Designing an antibody Fv against an antibiotic biosynthesis monooxygenase

A largely helical protein surface poses an awkward chemical problem when greasy and charged side chains lie side by side. A binder has to cover the nonpolar groups without stranding the polar ones, which give up their water only at a cost. The site considered here, on an antibiotic biosynthesis monooxygenase from Ktedonobacterales, mixed isoleucines, a proline and aromatic rings with glutamines, glutamates and arginines. The structures and outcomes that follow were predicted by a structural model and, though likely, have not been verified by experiment.

The target sequence, possibly one domain of a larger protein, was: MIIVVFKHRPRAGVNLQEYDQFIKDLYLLGKQIPGFLSVSEYSAENGDRVAIEHFATMQALEQWRAFPEHIRMIQLGWERFYGSYTAQVCTTVSSVSWSVDSPVVKEEKG

The starting Fv was: VH: EVQLVQSGAEVKKPGSSVKVSCKASGYTFTYYFMHWVRQAPGQGLEWIGYILPYQDQTKYAQKFQGRVTLTSDKSTSTAYMELSSLRSEDTAVYYCARDGLLPFVPGVWGQGTTVTVSS VL: DIQMTQSPSSLSASVGDRVTITCRASEHKRIPVSWYQQKPGKVPKLLIYNTNNLEEGVPSRFSGSGSGTDFTLTISSLQPEDVATYYCQHYNIDPNTFGQGTRLEIK

Modelled complex:
């Protein structure tokens, strides 16, 4: 399991509806990659955003980064939308999950 | 581990061509940009261009447009740079460099290939 | 092609000094900048990408910043092993350009 932590902030003065549409379109493209498992988007009160992306394998992430439409979206983000961003590529060491609706703790390694 | 191993030093005459190879290992060659950068003796780094093997997409610095050709062979994981119409000012160390996880940023460098152009 | 102009072309400083190297882009495109260190006789090493992100394994005394067309590499406390030439690079899908380099020496 490969996890990408994509932290980003809209450029000062950008139209936020247009920004949100840009991010939505970015991840609609991502769904075309067979090993792109999921993305969750989060917003902070200070305007920072975080996307948590899950890839089945490093090769799936590599295919996503080389995908021509994604490359064009990266450049568009630099030109018009991003104020700043960071991306950290991580591997899962272990995971634990719990839900009030299914109160069984699940733990997975790897 | 990622390794880029370049072909050996070359001595060329003005007006000829040179083709430098860069054998890649330790990663999926197809999905990473390969940059070519040169450094003349005592001078700074000069970007020549890149190739993305996935679609054979190339970009060249305007200074080299028309004289450089970047190619790749996916079956051997090898990138090539050919520079034609050589002049004495083309004397330099030529590097290949694979981008990091962020596209377009050379992050892993080959050992360099010295090309000497002299009459 | 965007031109990257570095300043100064060379400088000499003492161990422990705060060192600042600047890089100016010829166009205001808010395009990311990377910084490289090249020690004598060695291949270049990536220090900073995306203007202010430190590459893994790079000492925390290195930092980067940028505003408009102006970008800065800072070494907060110069160490003897930091003797090198430093290059900035503008990067994107369009042609990439290196600055001319800044040679840093210890007094």
């Amino acid at each position: 399991m490969i996890i990408v932590v994509f932290k980003h902030r809209p450029r000062a003065g950008v139209n936020l509806q247009e920004y949100d549409q840009f991010i939505k379109d970015l991840y609609l493209l991502g769904k075309q990659i067979p090993g792109f498992l999921s993305v969750s988007e989060y917003s902070a009160e200070n305007g920072d955003r975080v996307a948590i992306e899950h890839f089945a394998t490093m090769q799936a992430l590599e295919q996503w980064r080389a995908f021509p439409e994604h490359i064009r979206m990266i450049q568009l983000g630099w030109e018009r939308f991003y104020g700043s961003y960071t991306a950290q590529v991580c591997t899962t060491v272990s995971s634990v999950s719990w839900s009030v609706d299914s109160p069984v703790v699940k733990e997975e390694k790897g | 581990e990622v390794q880029l191993v370049q072909s050996g030093a070359e001595v060329k005459k003005p007006g000829s061509s040179v083709k430098v190879s860069c054998k890649a290992s330790g990663y999926t060659f197809t999905y990473y940009f390969m940059h070519w950068v040169r450094q003349a003796p005592g001078q700074g780094l000069e970007w020549i261009g890149y190739i993305l093997p996935y679609q054979d997409q190339t970009k060249y610095a305007q200074k080299f447009q028309g004289r450089v050709t970047l190619t790749s062979d996916k079956s051997t994981s090898t990138a090539y740079m050919e520079l034609s119409s050589l002049r004495s000012e083309d004397t330099a160390v030529y590097y290949c460099a694979r981008d990091g996880l962020l596209p377009f940023v050379p992050g892993v460098w080959g050992q360099g290939t010295t090309v000497t152009v002299s009459s | 092609d965007i031109q990257m102009t570095q300043s100064p072309s060379s400088l000499s400083a003492s161990v422990g000094d705060r060192v600042t190297i600047t890089c100016r882009a010829s166009e205001h495109k808010r395009i990311p900048v990377s910084w490289y260190q090249q020690k004598p006789g060695k291949v270049p090493k990536l220090l900073i990408y995306n203007t202010n992100n430190l590459e893994e394994g790079v000492p925390s005394r290195f930092s980067g910043s940028g505003s408009g067309t102006d970008f800065t590499l800072t070494i907060s406390s110069l160490q003897p092993e930091d003797v090198a030439t430093y290059y900035c690079q503008h990067y994107n899908i369009d042609p990439n350009t290196f600055g001319q380099g800044t040679r840093l020496e210890i007094k």

Residues are numbered sequentially along each chain, not by an antibody numbering scheme. Binder residues carry the label VH or VL, and all others belong to the target. The starting Fv could not be placed on the target with confidence. Each candidate was made from the best design so far, initially that Fv, and compared with it.

1. With VH Asp99Trp, predicted binding to the target went down. The change replaced a small acid at the base of CDR-H3 with the largest aromatic side chain. Tryptophan can bury a great deal of surface, but only if something holds it against a partner. Neither version of the binder had a reliable pose, so the loss could not be traced to any contact.

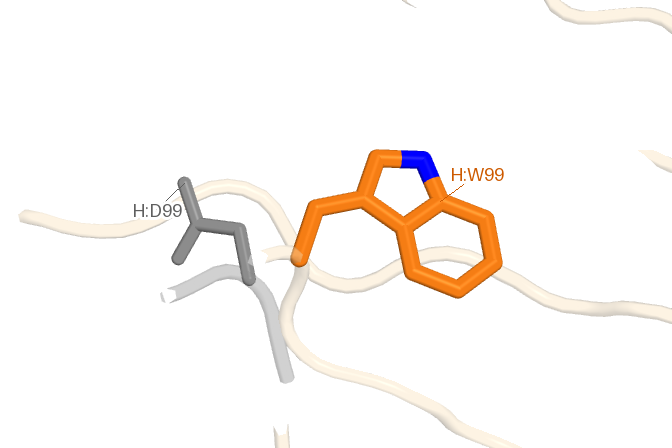
VH Asp99Trp is shown with the old binder laid onto the new pose, the old side chain gray and the new one orange; target residues, blue in these close-ups, were too distant to be drawn. Here and below, any dashes link polar atoms that lie close in one sampled model; a bond that most other predictions lack is treated as absent in the text.

2. The VH Leu52Ala variant was predicted to bind the target less well. Trimming this CDR-H2 leucine to a methyl group removed nonpolar surface that might have supported neighboring residues or met the target. With the placement uncertain both before and after, that explanation remained a guess.

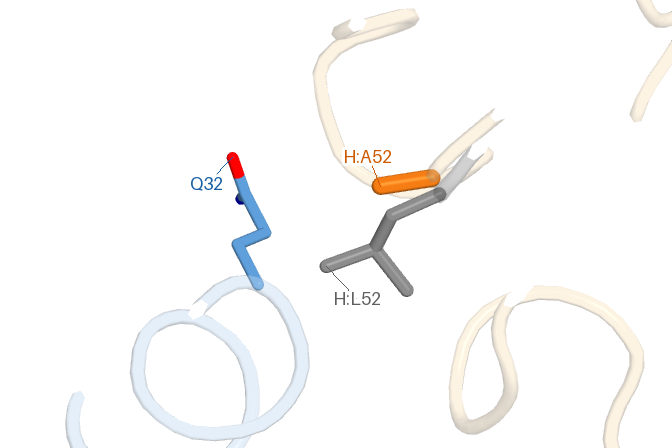
VH Leu52Ala is shown with the target's Gln32, the old binder laid onto the new pose.

3. The VH Leu101Asp variant lost predicted affinity for the target. Aspartate is close to leucine in shape, but it put a negative charge into a hydrophobic stretch of CDR-H3. Such a charge is costly to bury without a partner, although no dependable complex emerged to show whether that happened here.

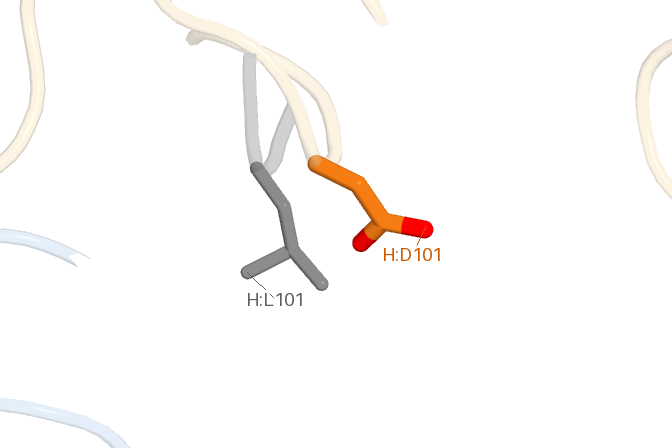
VH Leu101Asp is shown with the old binder laid onto the new pose and no target residue near enough to draw.

4. When VH Leu101Gly was made, computed binding fell. This change removed the side chain and, following VH Gly100, put two flexible residues in a row. A looser loop generally pays more entropy to bind. The pose stayed unresolved, but the result suggested that added charge was not the only way to do harm at this position.

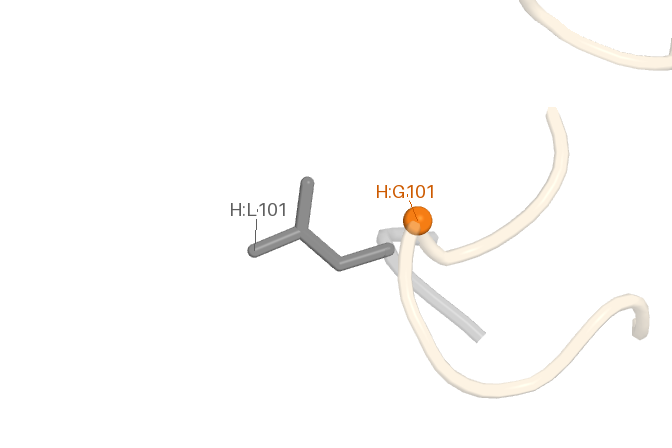
VH Leu101Gly is shown with the old binder laid onto the new pose and no target residue in range.

5. The VH Leu102Gln variant bound the target less well in the model. Glutamine kept roughly the bulk of this neighboring CDR-H3 leucine while ending in a polar amide. The loop may have preferred a nonpolar residue here, but there were no trustworthy contacts against which to check the idea.

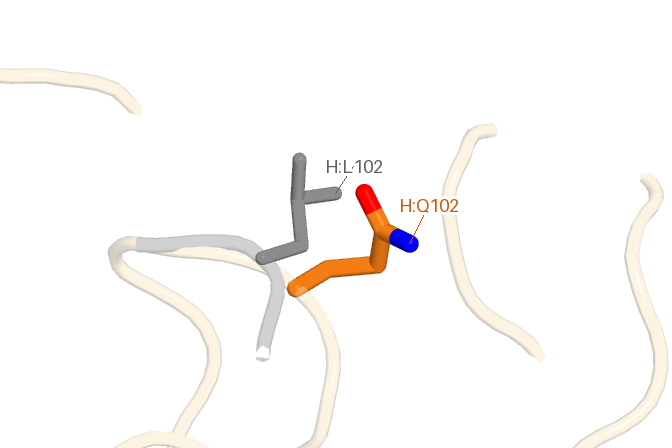
VH Leu102Gln is shown with the old binder laid onto the new pose, without any nearby target residue.

6. The VH Tyr32Leu variant was expected to lose affinity. In CDR-H1, leucine retained hydrophobic character but gave up both a flat ring and a hydroxyl capable of hydrogen bonding. Since the Fv still had no settled position on the target, the contributions of ring and hydroxyl could not be separated.

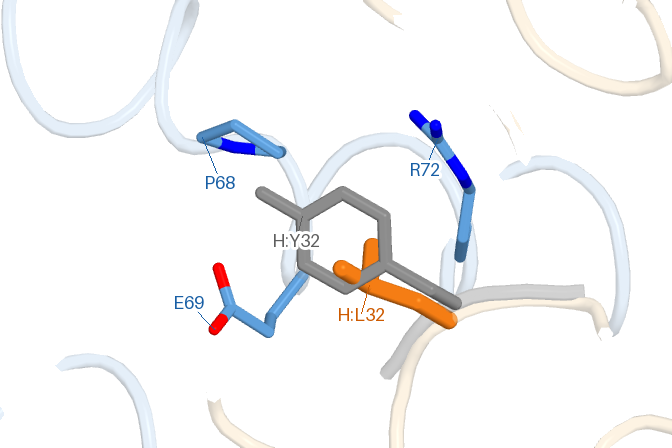
VH Tyr32Leu is shown with the target's Pro68, Glu69 and Arg72, the old binder laid onto the new pose.

7. Making VL Arg30Tyr lowered predicted binding. A long, flexible, positive side chain in CDR-L1 became a stiffer, neutral aromatic one. The site carried charges of both signs, so removing a positive charge could in principle have cut either way, and the uncertain poses offered no explanation.

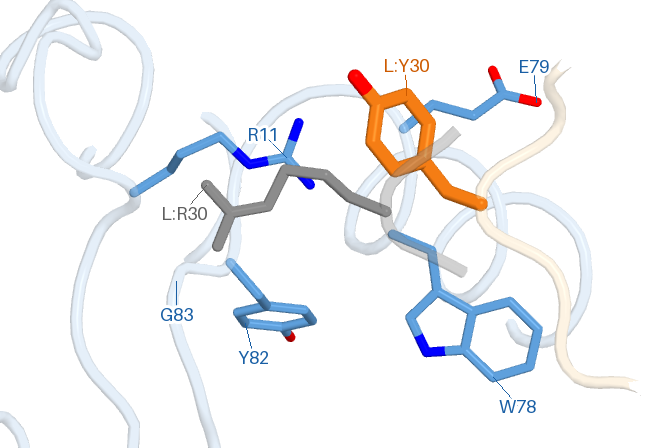
VL Arg30Tyr is shown with the target's Arg11, Trp78, Glu79, Tyr82 and Gly83.

8. The VL Asn53Asp variant was modelled as a weaker binder. This CDR-L2 change kept the shape almost exactly, but exchanged a hydrogen-bond donor for a negatively charged acceptor. Again the docking was too doubtful to assign a cause, and the starting Fv remained the best design so far.

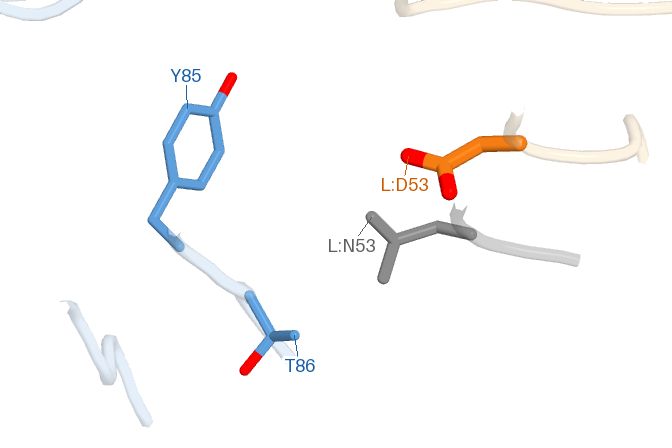
VL Asn53Asp is shown with the target's Tyr85 and Thr86.

9. The VH Leu101Glu variant gave up predicted affinity. Glutamate reaches farther than aspartate, yet the extra length produced no credible pose either. Both acids and glycine had now fared worse than leucine, which hinted that this CDR-H3 position benefited from a sizeable nonpolar side chain.

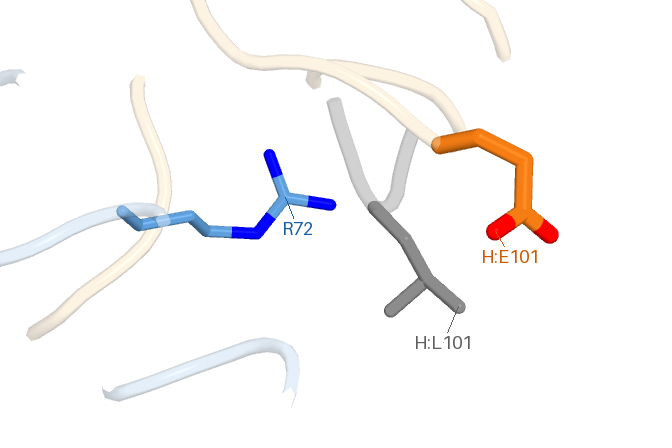
VH Leu101Glu is shown with the target's Arg72, the old binder laid onto the new pose.

10. With VL Pro95Gly, predicted binding rose sharply. The Fv now took up a defined pose, in which VL Tyr91 lay against the target's Trp78 and VL Asn92 against Gln75, although VL Gly95 itself made no lasting contact. Proline restricts the backbone, and at this point in a kappa CDR-L3 it commonly forms a cis peptide bond that fixes the loop's shape. Glycine probably freed the loop to present its other residues to the helix. This candidate became the best design so far.

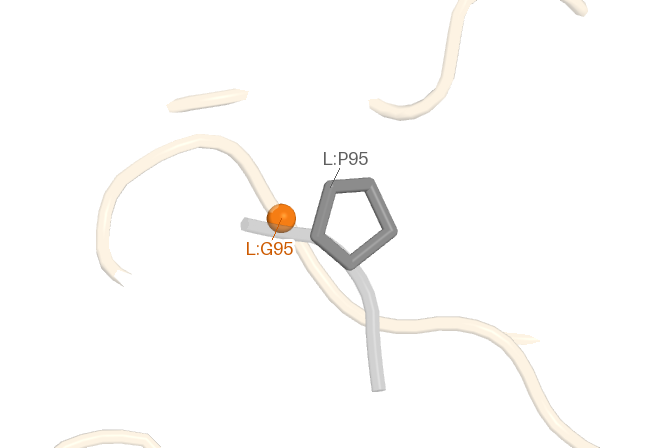
VL Pro95Gly is shown with no target residue close enough to draw.

11. The VL Tyr91Gln variant was predicted to bind the target better. The tyrosine in CDR-L3 had packed against Trp78, whereas the glutamine only grazed it, and VL Asn92 also lost its packing on Gln75. The gains came elsewhere: VH Tyr54 packed against Gln63 and hydrogen-bonded to it, and VL Lys29 formed a salt bridge with Glu79. A slimmer side chain may have let the Fv settle so that both ends of the site were engaged. The change was carried forward alongside VL Gly95.

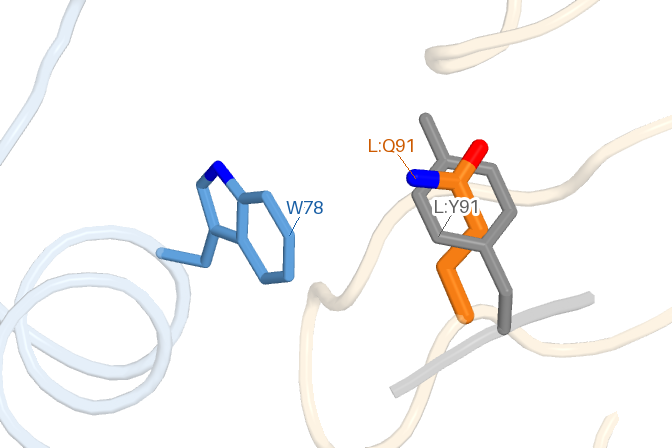
VL Tyr91Gln is shown with the target's Trp78.

12. The VL Gln91Trp variant suffered a large loss of predicted affinity. Tryptophan restored close packing on Trp78, but across the interface VH Tyr54 came away from Phe67 and Pro68, and VH Gln55 from Pro68. Taken with the tyrosine result, this suggested that a large ring at VL position 91 bought a local contact at the expense of how CDR-H2 was seated. Glutamine stayed.

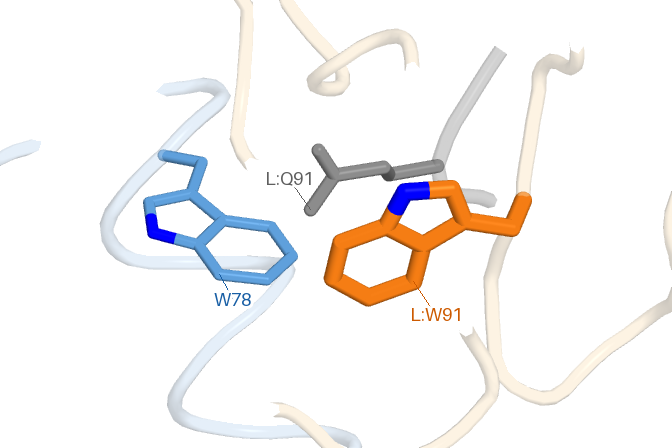
VL Gln91Trp is shown with the target's Trp78.

13. When VL Ile93Pro was introduced, modelled binding dropped steeply. The isoleucine in CDR-L3 had rested against Ile71, Arg72 and Gln75, while its backbone hydrogen-bonded to Gln75. With proline, the Fv no longer had a reliable pose at all. Proline has less reach, lacks a backbone NH and constrains the loop, so it could have disturbed the packing and the hydrogen bond together.

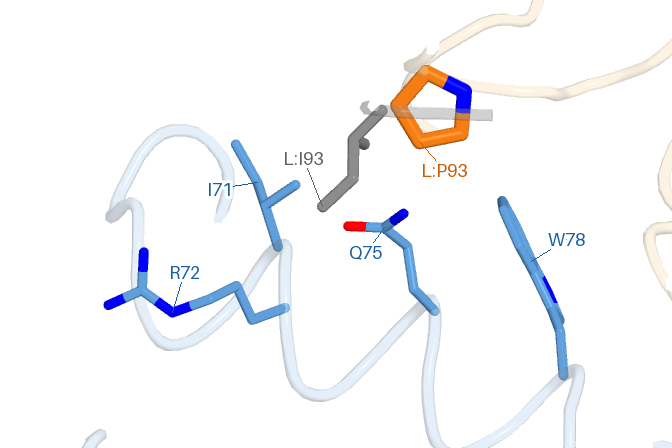
VL Ile93Pro is shown with the target's Ile71, Arg72, Gln75 and Trp78.

14. The VH Tyr31Gln variant was computed to bind the target far less well. The CDR-H1 tyrosine had spread across Gln59, Glu62, Gln63 and Ala66, while glutamine reached only Glu62 and Gln63. VH Tyr54 also lost its hydrogen bond to Gln63 and its packing on Gln63 and Ala66, and a new hydrogen bond from VL Asn50 to Tyr85 did not compensate. The ring probably served as a broad cover for the helix, including the carbon stems of its polar residues, and helped keep VH Tyr54 in place.

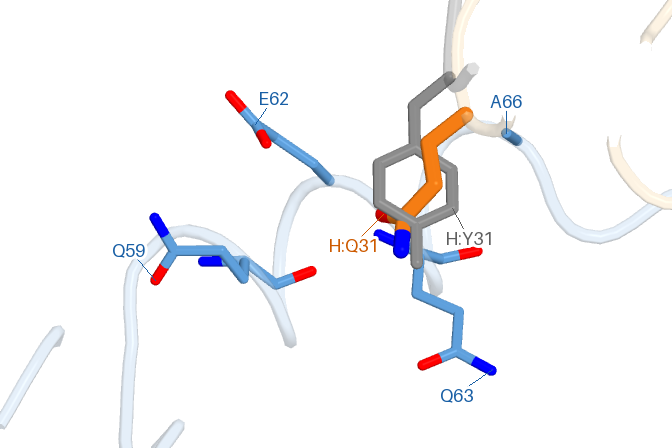
VH Tyr31Gln is shown with the target's Gln59, Glu62, Gln63 and Ala66.

15. The VL Ile31Asp variant lost much of its predicted affinity. Isoleucine in CDR-L1 had packed on Gln75, Trp78 and Glu79; aspartate kept only a glancing contact with Trp78, and the salt bridge between VL Lys29 and Glu79 disappeared. The likely trouble was twofold: the target's tryptophan lost a nonpolar partner, and a negative charge arrived near its glutamate.

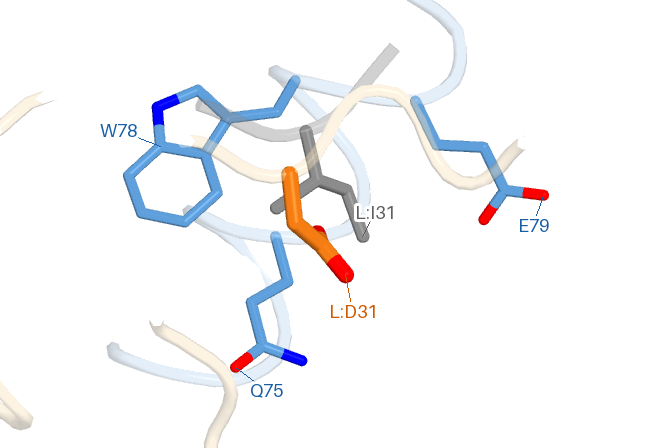
VL Ile31Asp is shown with the target's Gln75, Trp78 and Glu79.

16. With VL Lys29Thr, expected binding went down. The lysine had paired with Glu79, whereas the short, neutral threonine made no consistent contact with the target. Its CDR-L1 neighbor VL Arg30 came to lie against Glu79, but that apparently did not replace the salt bridge. The loss was smaller than with VL Ile31Asp, consistent with that change having cost packing as well as the ion pair.

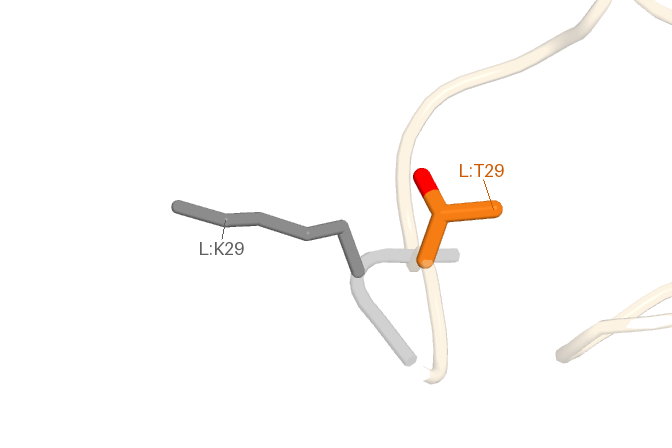
VL Lys29Thr is shown with the old binder laid onto the new pose and no target residue within drawing distance.

17. The VH Leu101Phe variant was predicted to bind the target about as well as the best design so far. Leucine had no persistent contact, and phenylalanine merely brushed Arg65. Elsewhere VH Pro103 gained packing on Ile74 and VL Asn50 a hydrogen bond to Tyr85, without a net benefit. Tolerance of another large hydrophobic residue fitted the earlier results at this position, though those came from a binder with no defined pose. Leucine was kept.

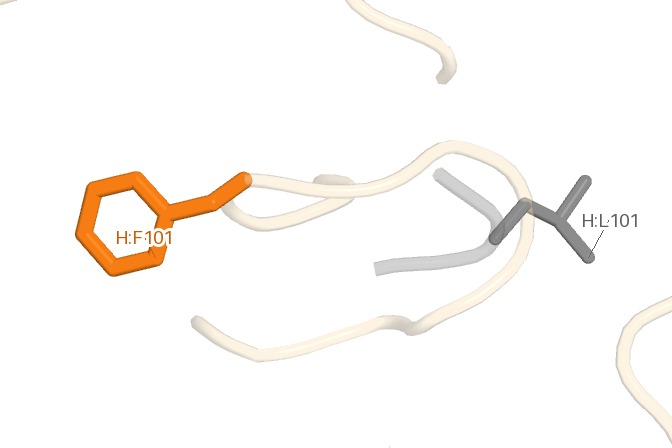
VH Leu101Phe is shown with the old binder laid onto the new pose and no target residue close enough to appear.

18. The VH Thr58Ile variant gained predicted affinity. Neither residue at this CDR-H2 position held a contact with the target, but the adjacent VH Gln57 now hydrogen-bonded to the backbone of Ala66. VH Pro103 also packed on Ile74, and VL Asn50 bonded to Tyr85. Those latter contacts had appeared with VH Leu101Phe to no advantage, making the VH Gln57 bond the likelier source of the gain. Isoleucine may have adjusted the local backbone to permit it, and the change was kept.

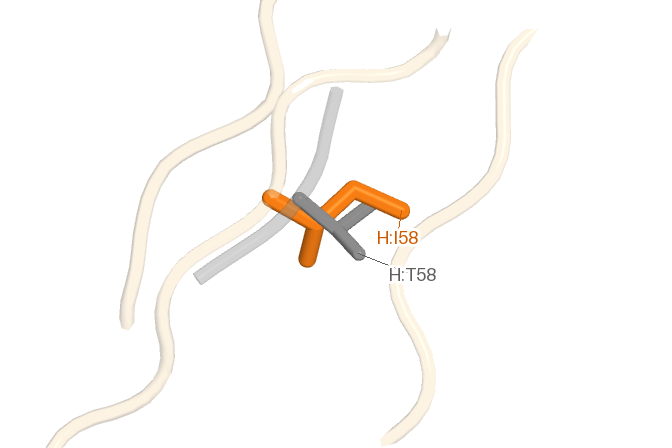
VH Thr58Ile is shown with no target residue near enough to draw.

The best design overall combined VL Pro95Gly, VL Tyr91Gln and VH Thr58Ile. It had a confidently modelled interface and was predicted to bind far better than the starting Fv. Its sequence was: VH: EVQLVQSGAEVKKPGSSVKVSCKASGYTFTYYFMHWVRQAPGQGLEWIGYILPYQDQIKYAQKFQGRVTLTSDKSTSTAYMELSSLRSEDTAVYYCARDGLLPFVPGVWGQGTTVTVSS VL: DIQMTQSPSSLSASVGDRVTITCRASEHKRIPVSWYQQKPGKVPKLLIYNTNNLEEGVPSRFSGSGSGTDFTLTISSLQPEDVATYYCQHQNIDGNTFGQGTRLEIK

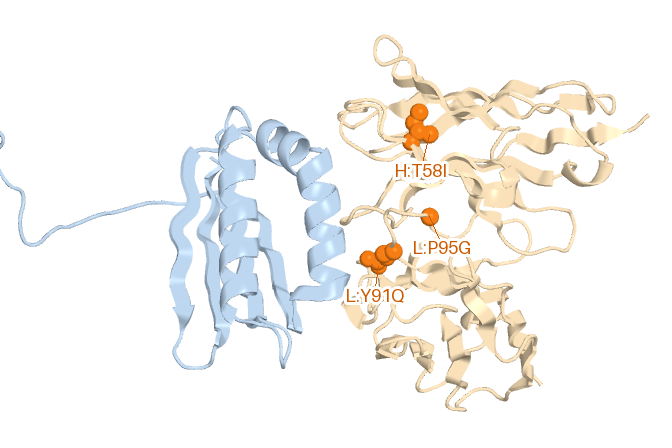
The whole final complex is shown with the target pale blue, the binder pale orange and the side chains that differ from the start as orange spheres.

The predictions favored a binder that spanned both ends of this helical surface. At one end, they favored a broad aromatic side chain at VH 31, lying over Glu62, Gln63 and Ala66. Beside it in the final model, VH Tyr54 bonded to Gln63 and packed from there to Pro68, VH Gln57 bonded to the Ala66 backbone, and VH Thr28 and VH Tyr32 bonded to Glu62. In the middle, VH Phe33, VH Pro103 and VH Phe104 covered the hydrophobic patch of Ile71, Ile74 and Trp78, although these residues were never varied.

At the other end, the predictions favored nonpolar, branched side chains at VL 93, against Ile71, Arg72 and Gln75, and at VL 31, against Trp78, together with a long positive side chain at VL 29 for Glu79. VL 91 did best with a slim glutamine, which packed on Trp78 in the final model. Away from direct contact, flexibility at VL 95 and isoleucine at VH 58 were preferred. VL Arg30 remained near the like-charged Arg11, a possible strain, though its only replacement, tyrosine, had fared worse in the starting Fv.

The predictions argued against proline at VL 93 or VL 95, a large ring at VL 91, an acid at VL 31 or VH 101, and giving up the ring at VH 31 or the charge at VL 29. Above all, they favored side chains that let the whole Fv sit well over those that improved one local contact.